Designing an antibody against HypC

A phenylalanine in a loop, flanked by glycines, is the most distinctive residue of this site on HypC, a hydrogenase expression/formation protein from Alphaproteobacteria. All structures and outcomes here come from computation, not from measurements of binding.

Target sequence: MCMGIPMKVREVGFGYAVCDDRGAERIIDTMLVGEVKQDDWLLVFIDAAREVIAEEDALKIRDALKAVQLAMIGDGNLDHLFADLTNVAPAQSDK

Starting antibody variable domains: VH: QVQLQQPGAELVKPGASVKLSCKASGYIFINYYMNWVKQRPGQGLEWIGNIAPRNGRTNYNEKFKRKATLTVDTSSSTAYMQLSSLTSDDSAVYYCVRFDLLRSGRSYWGQGTLVTVSA VL: DIVMTQAAPSVSVTPGESVSISCRSSKSLVISVGEIMLYWFLQRPGQSPQLLIYRASNRVSGVPDRFSGSGSGTAFTLRISRVEAEDVGVYYCLQGAQTPPTFGAGTKLELK

This is the structural model for those sequences.
Amino acid sequence: MCMGIPMKVREVGFGYAVCDDRGAERIIDTMLVGEVKQDDWLLVFIDAAREVIAEEDALKIRDALKAVQLAMIGDGNLDHLFADLTNVAPAQSDK
Amino acid sequence: QVQLQQPGAELVKPGASVKLSCKASGYIFINYYMNWVKQRPGQGLEWIGNIAPRNGRTNYNEKFKRKATLTVDTSSSTAYMQLSSLTSDDSAVYYCVRFDLLRSGRSYWGQGTLVTVSA
Amino acid sequence: DIVMTQAAPSVSVTPGESVSISCRSSKSLVISVGEIMLYWFLQRPGQSPQLLIYRASNRVSGVPDRFSGSGSGTAFTLRISRVEAEDVGVYYCLQGAQTPPTFGAGTKLELK
């Protein structure tokens, strides 16, 4: 299952864009979406842009992805895993 | 299999217009830009522009902006280029091309339409 | 626009020997992530162009390994070893670093 990642365009060429993917530069195929401009937001699946999206929507998607990631990890779980190995280290449970 | 079908030739008079067609098959037409390239006899290749079939947006080489008009008919998977106010400089072979240059390293060319502008 | 220059309009080669075709750009074709947006096409007599090399040095699937591309920045070379009769045609470089993409004027390969 592949989720769309919002990325901001930094550089544009023929059929590609160099985008910011959470602090790292990536080269993205833009042949599906057409001409893009610096500072556009793209919804990227794997290595290709599927949609040019508004910045407002990109930020909402980014925040939603971050929230899902945090909910899946669970705050505090890691602390008790490493703090007390004499209790139940290998089978540490979540709260 | 990706195929781009173009008519072989068009004979037209100076000052007239011509509308060239490019029928695509073997792929999802609205997912890829269609490009157009000009080749005059014994001369090189020039990119004219492209069109996104999904929404009709165009991108033109400034050199051709007042010469060429790109359109699509998504119901028939056909791209069109209209050339206006024809002169002898417009006599050339015109290709439609789908470029996949970044990762797959492929290009798909029509056979070209020879446009001859003759009084 | 980026100007692509192929200084030799033609080259002649004896079958079985090697030849190099040069292409220069008016600006660097290296983009910020380090990729080189230079392409080589062959147009055989009576045919549409076909892509041989993408991103300077990557051979298209099915293209014989006697074709190789090299270079960076503004200077690029297509090398053809053990030239065969099927290699006859016009070789074009294309830059994709900017829109409009632009082609060199072509270099015709002929057999002696």

Numbering runs sequentially along each chain. Each step modifies the best design so far and is compared with it.

What happens with heavy-chain N35W and N59R plus light-chain S32G? The asparagines graze target F14 and E35 respectively, while the serine hydrogen-bonds to target E11 and E25. Predicted binding is greatly reduced. No reliable complex emerges; losing the serine hydroxyl or crowding the interface with tryptophan could be responsible.

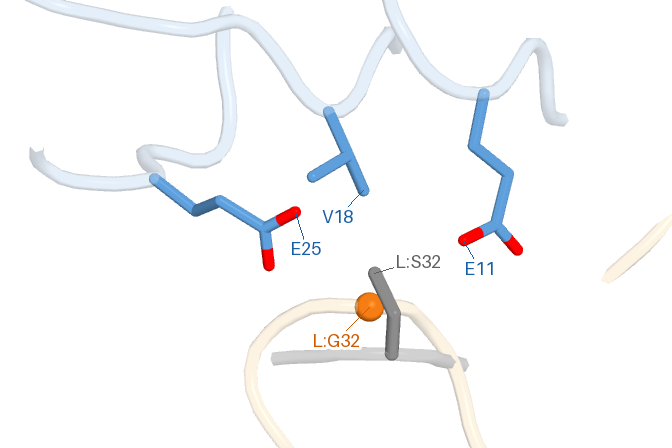
Light-chain S32G near target E11, V18 and E25, with the old side chain gray, the new orange and target residues blue. Here and below, any dashes link polar atoms that lie close in one sampled model; the description keeps to bonds found in a majority of the models.

How do heavy-chain R57K and light-chain T99S fare? The arginine has no stable contact, and the threonine brushes target G13 and F14. The pair is predicted to be tolerated, with no gain. Lysine also stays clear and serine skims F14, as might be expected of conservative replacements at the margin.

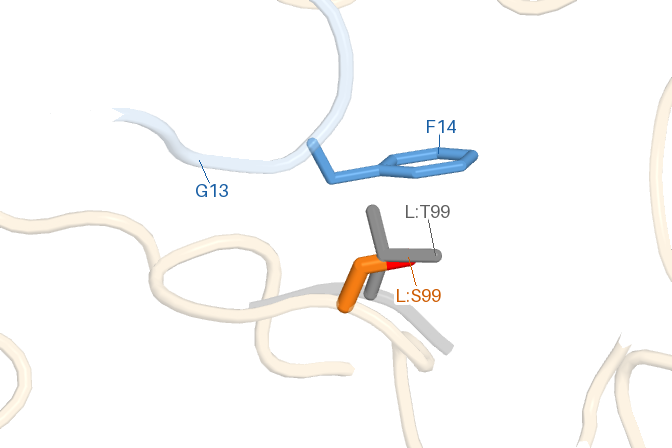
Light-chain T99S near target G13 and F14.

What if light-chain T99S accompanies heavy-chain N31G and Y33K? Besides the threonine's faint contacts, N31 rests on target L32 and Y33 on target G34. Predicted binding is essentially unchanged. Glycine grazes target M31 and L32, serine loses touch, and lysine still covers G34, perhaps using its hydrocarbon stem in place of the ring.

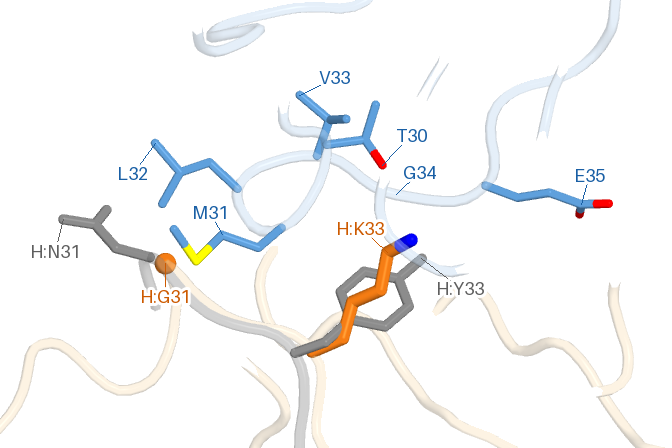
Heavy-chain Y33K and N31G beside target T30 through E35.

What comes of heavy-chain R103Q with light-chain G96W? The arginine forms a salt bridge with target D47 and hydrogen-bonds to the target I27 backbone; the glycine makes a backbone hydrogen bond with target F14. The combination is predicted to be very damaging, leaving no convincing pose. Glutamine cannot form a salt bridge, and tryptophan may obstruct the close backbone approach.

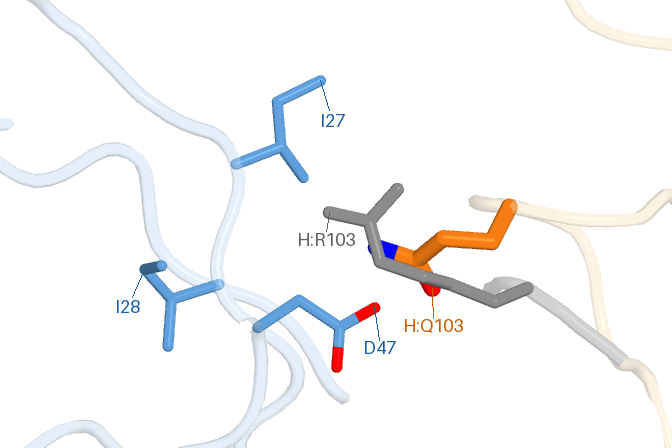
Heavy-chain R103Q near target I27, I28 and D47.

How does the site take heavy-chain F99V and L102R? The phenylalanine lies against target F14, and the leucine against target Y16, I27 and D29. This design is predicted to bind more weakly. Valine loses touch and arginine keeps only I27, suggesting poorer coverage of the hydrophobic surface.

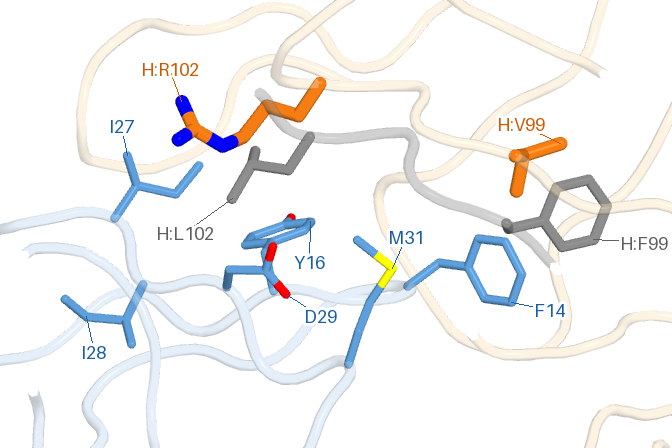
Heavy-chain L102R and F99V near target F14, Y16, I27 and D29.

What about heavy-chain L101Y and light-chain T99I? The leucine contacts target F14, while the threonine skims G13 and F14. Together they are expected to hurt. Both new residues meet F14, and isoleucine also covers G13, but heavy-chain R103 loses its hold on target I27 and D47. The added bulk may displace its loop.

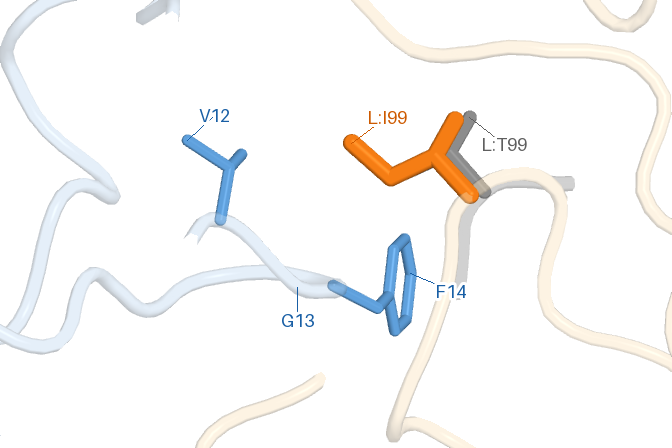
Light-chain T99I near target V12, G13 and F14.

What follows from heavy-chain R54W and L102Y with light-chain I31W? The arginine grazes target L32, the leucine covers target Y16, I27 and D29, and the isoleucine also meets Y16. Predicted binding is sharply reduced. With no dependable structure to inspect, crowding around Y16 is only a possible cause.

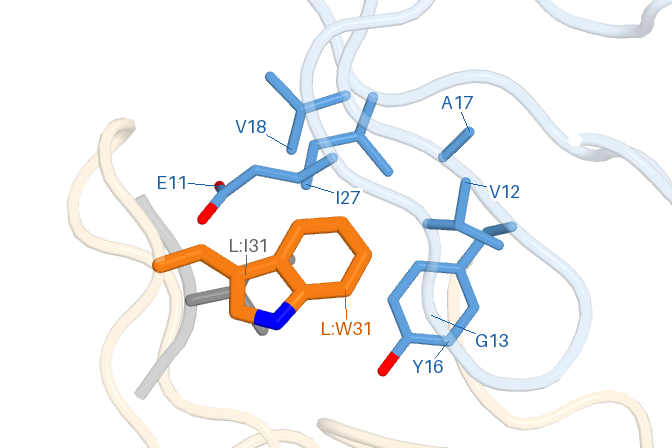
Light-chain I31W near target Y16, V18 and I27.

How do light-chain S32Y and P101A compare? The serine hydrogen-bonds to target E11 and E25, and the proline rests on target F14. The pair is predicted to be advantageous and becomes the best design so far. Tyrosine lies against target R10 and E25, hydrogen-bonds to R10 and keeps the backbone bond to E11; alanine still meets F14. Heavy-chain Y33 gains target G15 and T30, although some contacts elsewhere disappear, suggesting that the antibody settles differently.

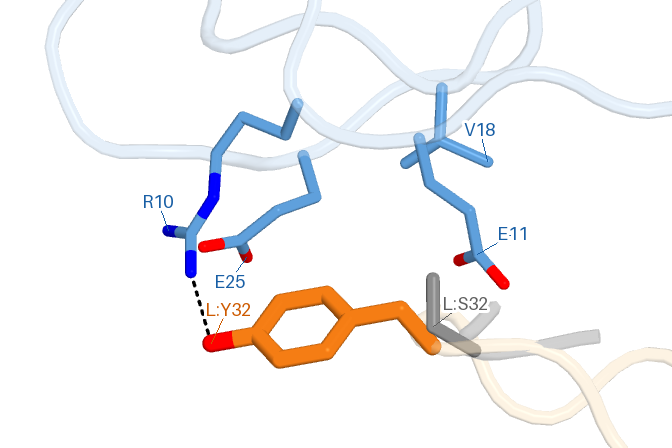
Light-chain S32Y near target R10, E11 and E25.

What do light-chain I31V and T99A do? The isoleucine now spans target Y16 and I27, while the threonine brushes G13 and F14. Much weaker binding is predicted, with no trustworthy pose. Valine may be too short for that hydrophobic patch, though the alanine could also contribute.

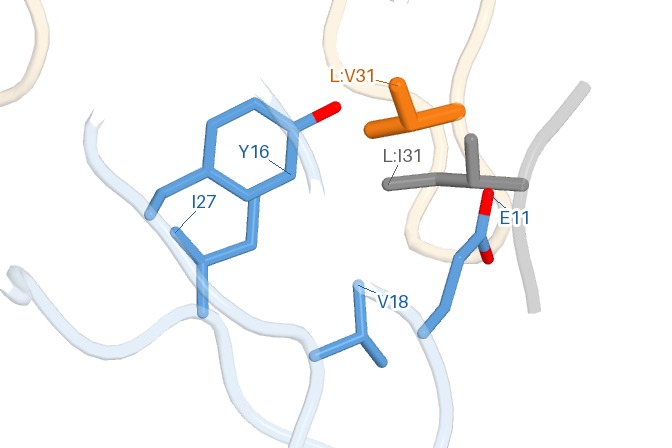
Light-chain I31V near target Y16, V18 and I27.

What if heavy-chain R57K joins light-chain Y32S and T99S? The arginine now hydrogen-bonds to the backbone of target V33 and E35, the tyrosine contacts target R10, E11 and E25, and the threonine skims G13 and F14. Predicted binding is improved, and all three carry forward. Lysine rests on target G34 and keeps the E35 bond, S32 regains its glutamate partners, and S99 grazes F14. This design differs from the tolerated R57K and T99S pair only by light-chain P101A, so that alanine appears to help, perhaps by letting F14 seat differently.

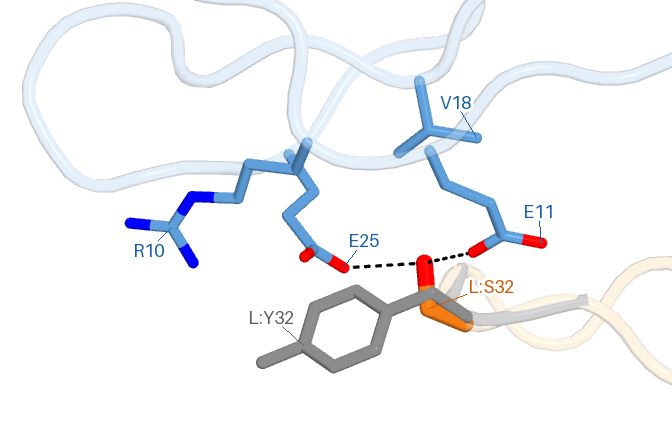
Light-chain Y32S near target R10, E11 and E25.

How do heavy-chain Y33I and G105P fare? The tyrosine now covers target G15, T30, M31 and G34 and hydrogen-bonds to T30, G34 and E35; the glycine has no lasting contact. The replacements are predicted to be damaging. Isoleucine keeps only M31 and G34, and proline stays clear of the target. The lost hydrogen bonds may matter in this pose, or proline may distort its loop.

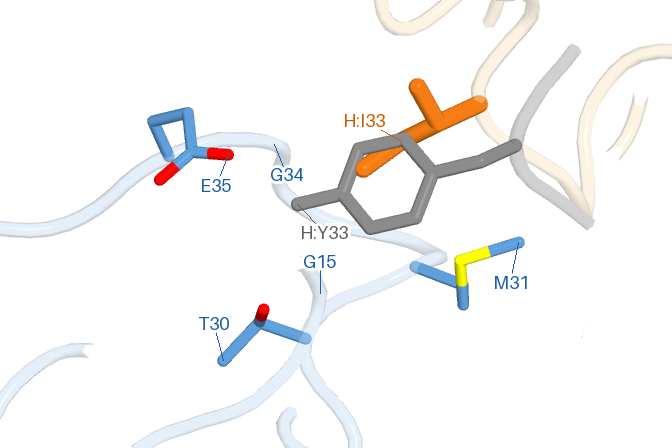
Heavy-chain Y33I near target G15, T30, M31, G34 and E35.

What happens with light-chain A97W and A101W? The first alanine grazes target V12, G13 and Y16, and the second sits against F14. These replacements are expected to hurt severely. No credible complex forms in the model, probably because there is too little room for both rings.

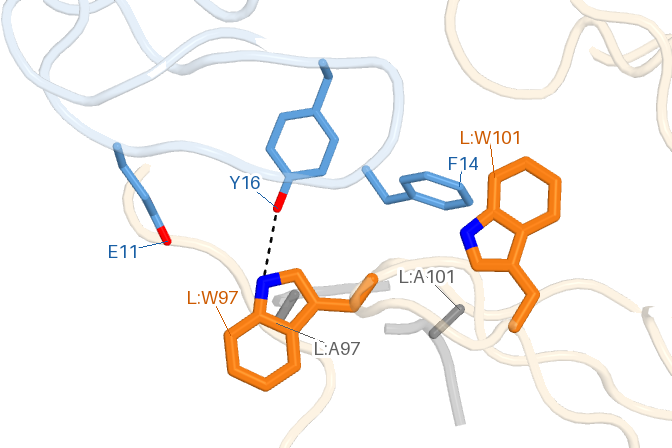
Light-chain A97W and A101W near target E11, F14 and Y16.

What about heavy-chain L101V with L102Y? The first leucine meets target F14, and the second Y16 and I27. Predicted binding is greatly reduced. Tyrosine keeps I27 and adds hydrogen bonds to target D29, but leaves Y16, while valine loses F14. Heavy-chain R103 and light-chain S32 also lose hydrogen bonds. The new polar contacts apparently cannot offset these losses.

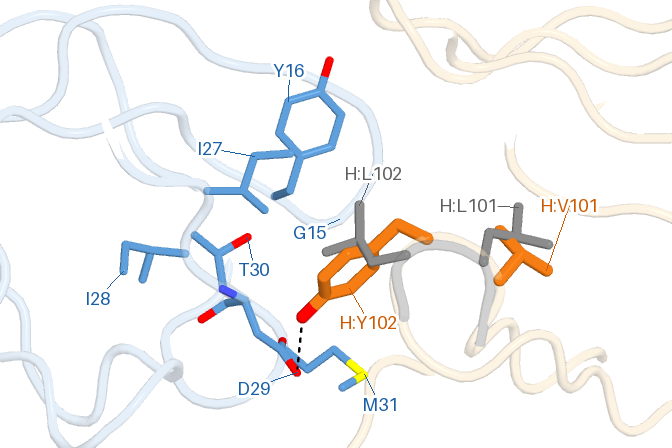
Heavy-chain L102Y and L101V near target Y16, I27 and D29.

What comes of heavy-chain A52G and R54K? The alanine brushes target M31, V33 and G34; the arginine rests on target L32 and hydrogen-bonds to the L32 and R50 backbones, despite R50's like charge. This design is predicted to bind far more weakly. Glycine loses touch, lysine only grazes R50, and heavy-chain Y33 loses its bonds to target T30. Arginine's branched tip may matter more than its charge, though glycine could also loosen the loop.

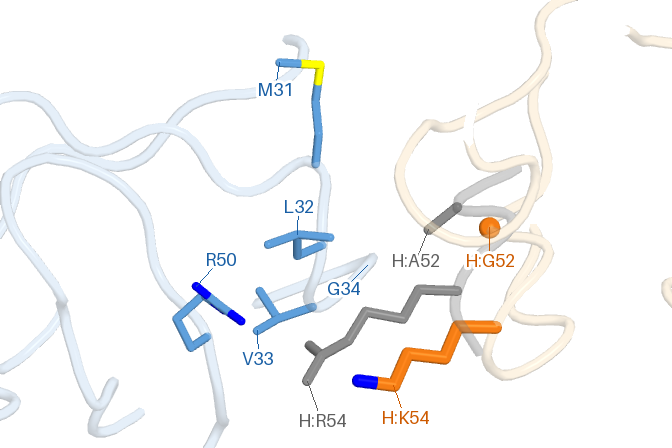
Heavy-chain R54K and A52G near target L32, V33, G34 and R50.

How does the site take heavy-chain Y33L, K57Q and R103I? The tyrosine engages target G15, T30, M31, G34 and E35, the lysine G34 and E35, and the arginine I27 and D47. The combination is predicted to be highly damaging. Leucine holds only M31, glutamine keeps E35, and isoleucine touches D47 without a salt bridge. Stripping away several polar anchors is the likely cause.

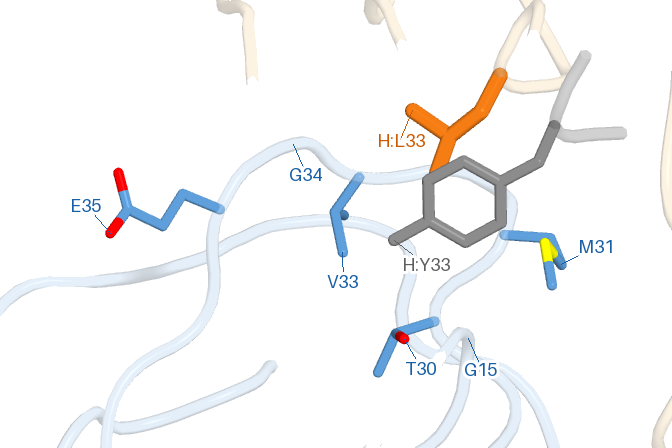
Heavy-chain Y33L near target T30, M31, G34 and E35.

The best design overall carries heavy-chain R57K with light-chain T99S and P101A. It is predicted to bind much more tightly than the start, with a confidently modelled interface.

Final sequences: VH: QVQLQQPGAELVKPGASVKLSCKASGYIFINYYMNWVKQRPGQGLEWIGNIAPRNGKTNYNEKFKRKATLTVDTSSSTAYMQLSSLTSDDSAVYYCVRFDLLRSGRSYWGQGTLVTVSA VL: DIVMTQAAPSVSVTPGESVSISCRSSKSLVISVGEIMLYWFLQRPGQSPQLLIYRASNRVSGVPDRFSGSGSGTAFTLRISRVEAEDVGVYYCLQGAQSPATFGAGTKLELK

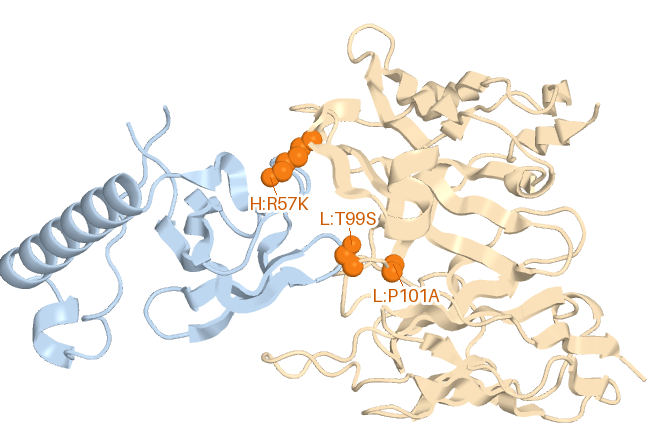
The final complex, with the target pale blue, the antibody pale orange and side chains that differ from the start as orange spheres.

The predictions favor a snug hydrophobic pocket for target F14, built from heavy-chain W47, F99 and L101 with a small alanine at light-chain 101, while light-chain G96 meets the F14 backbone. Target Y16 and I27 suit medium aliphatic side chains, heavy-chain L102 and light-chain I31.

Around this core, the models favor arginine at heavy-chain 103 for target D47 and serine at light-chain 32 for target E11 and E25, although tyrosine also fits there. In the final pose, heavy-chain Y33, R54 and K57 hydrogen-bond along the target loop from T30 to E35.

Since replacements come in groups, most individual preferences remain inferences. The predictions argue against adding large rings around target F14 and Y16, shortening the aliphatic side chains that reach them, or removing the polar anchors.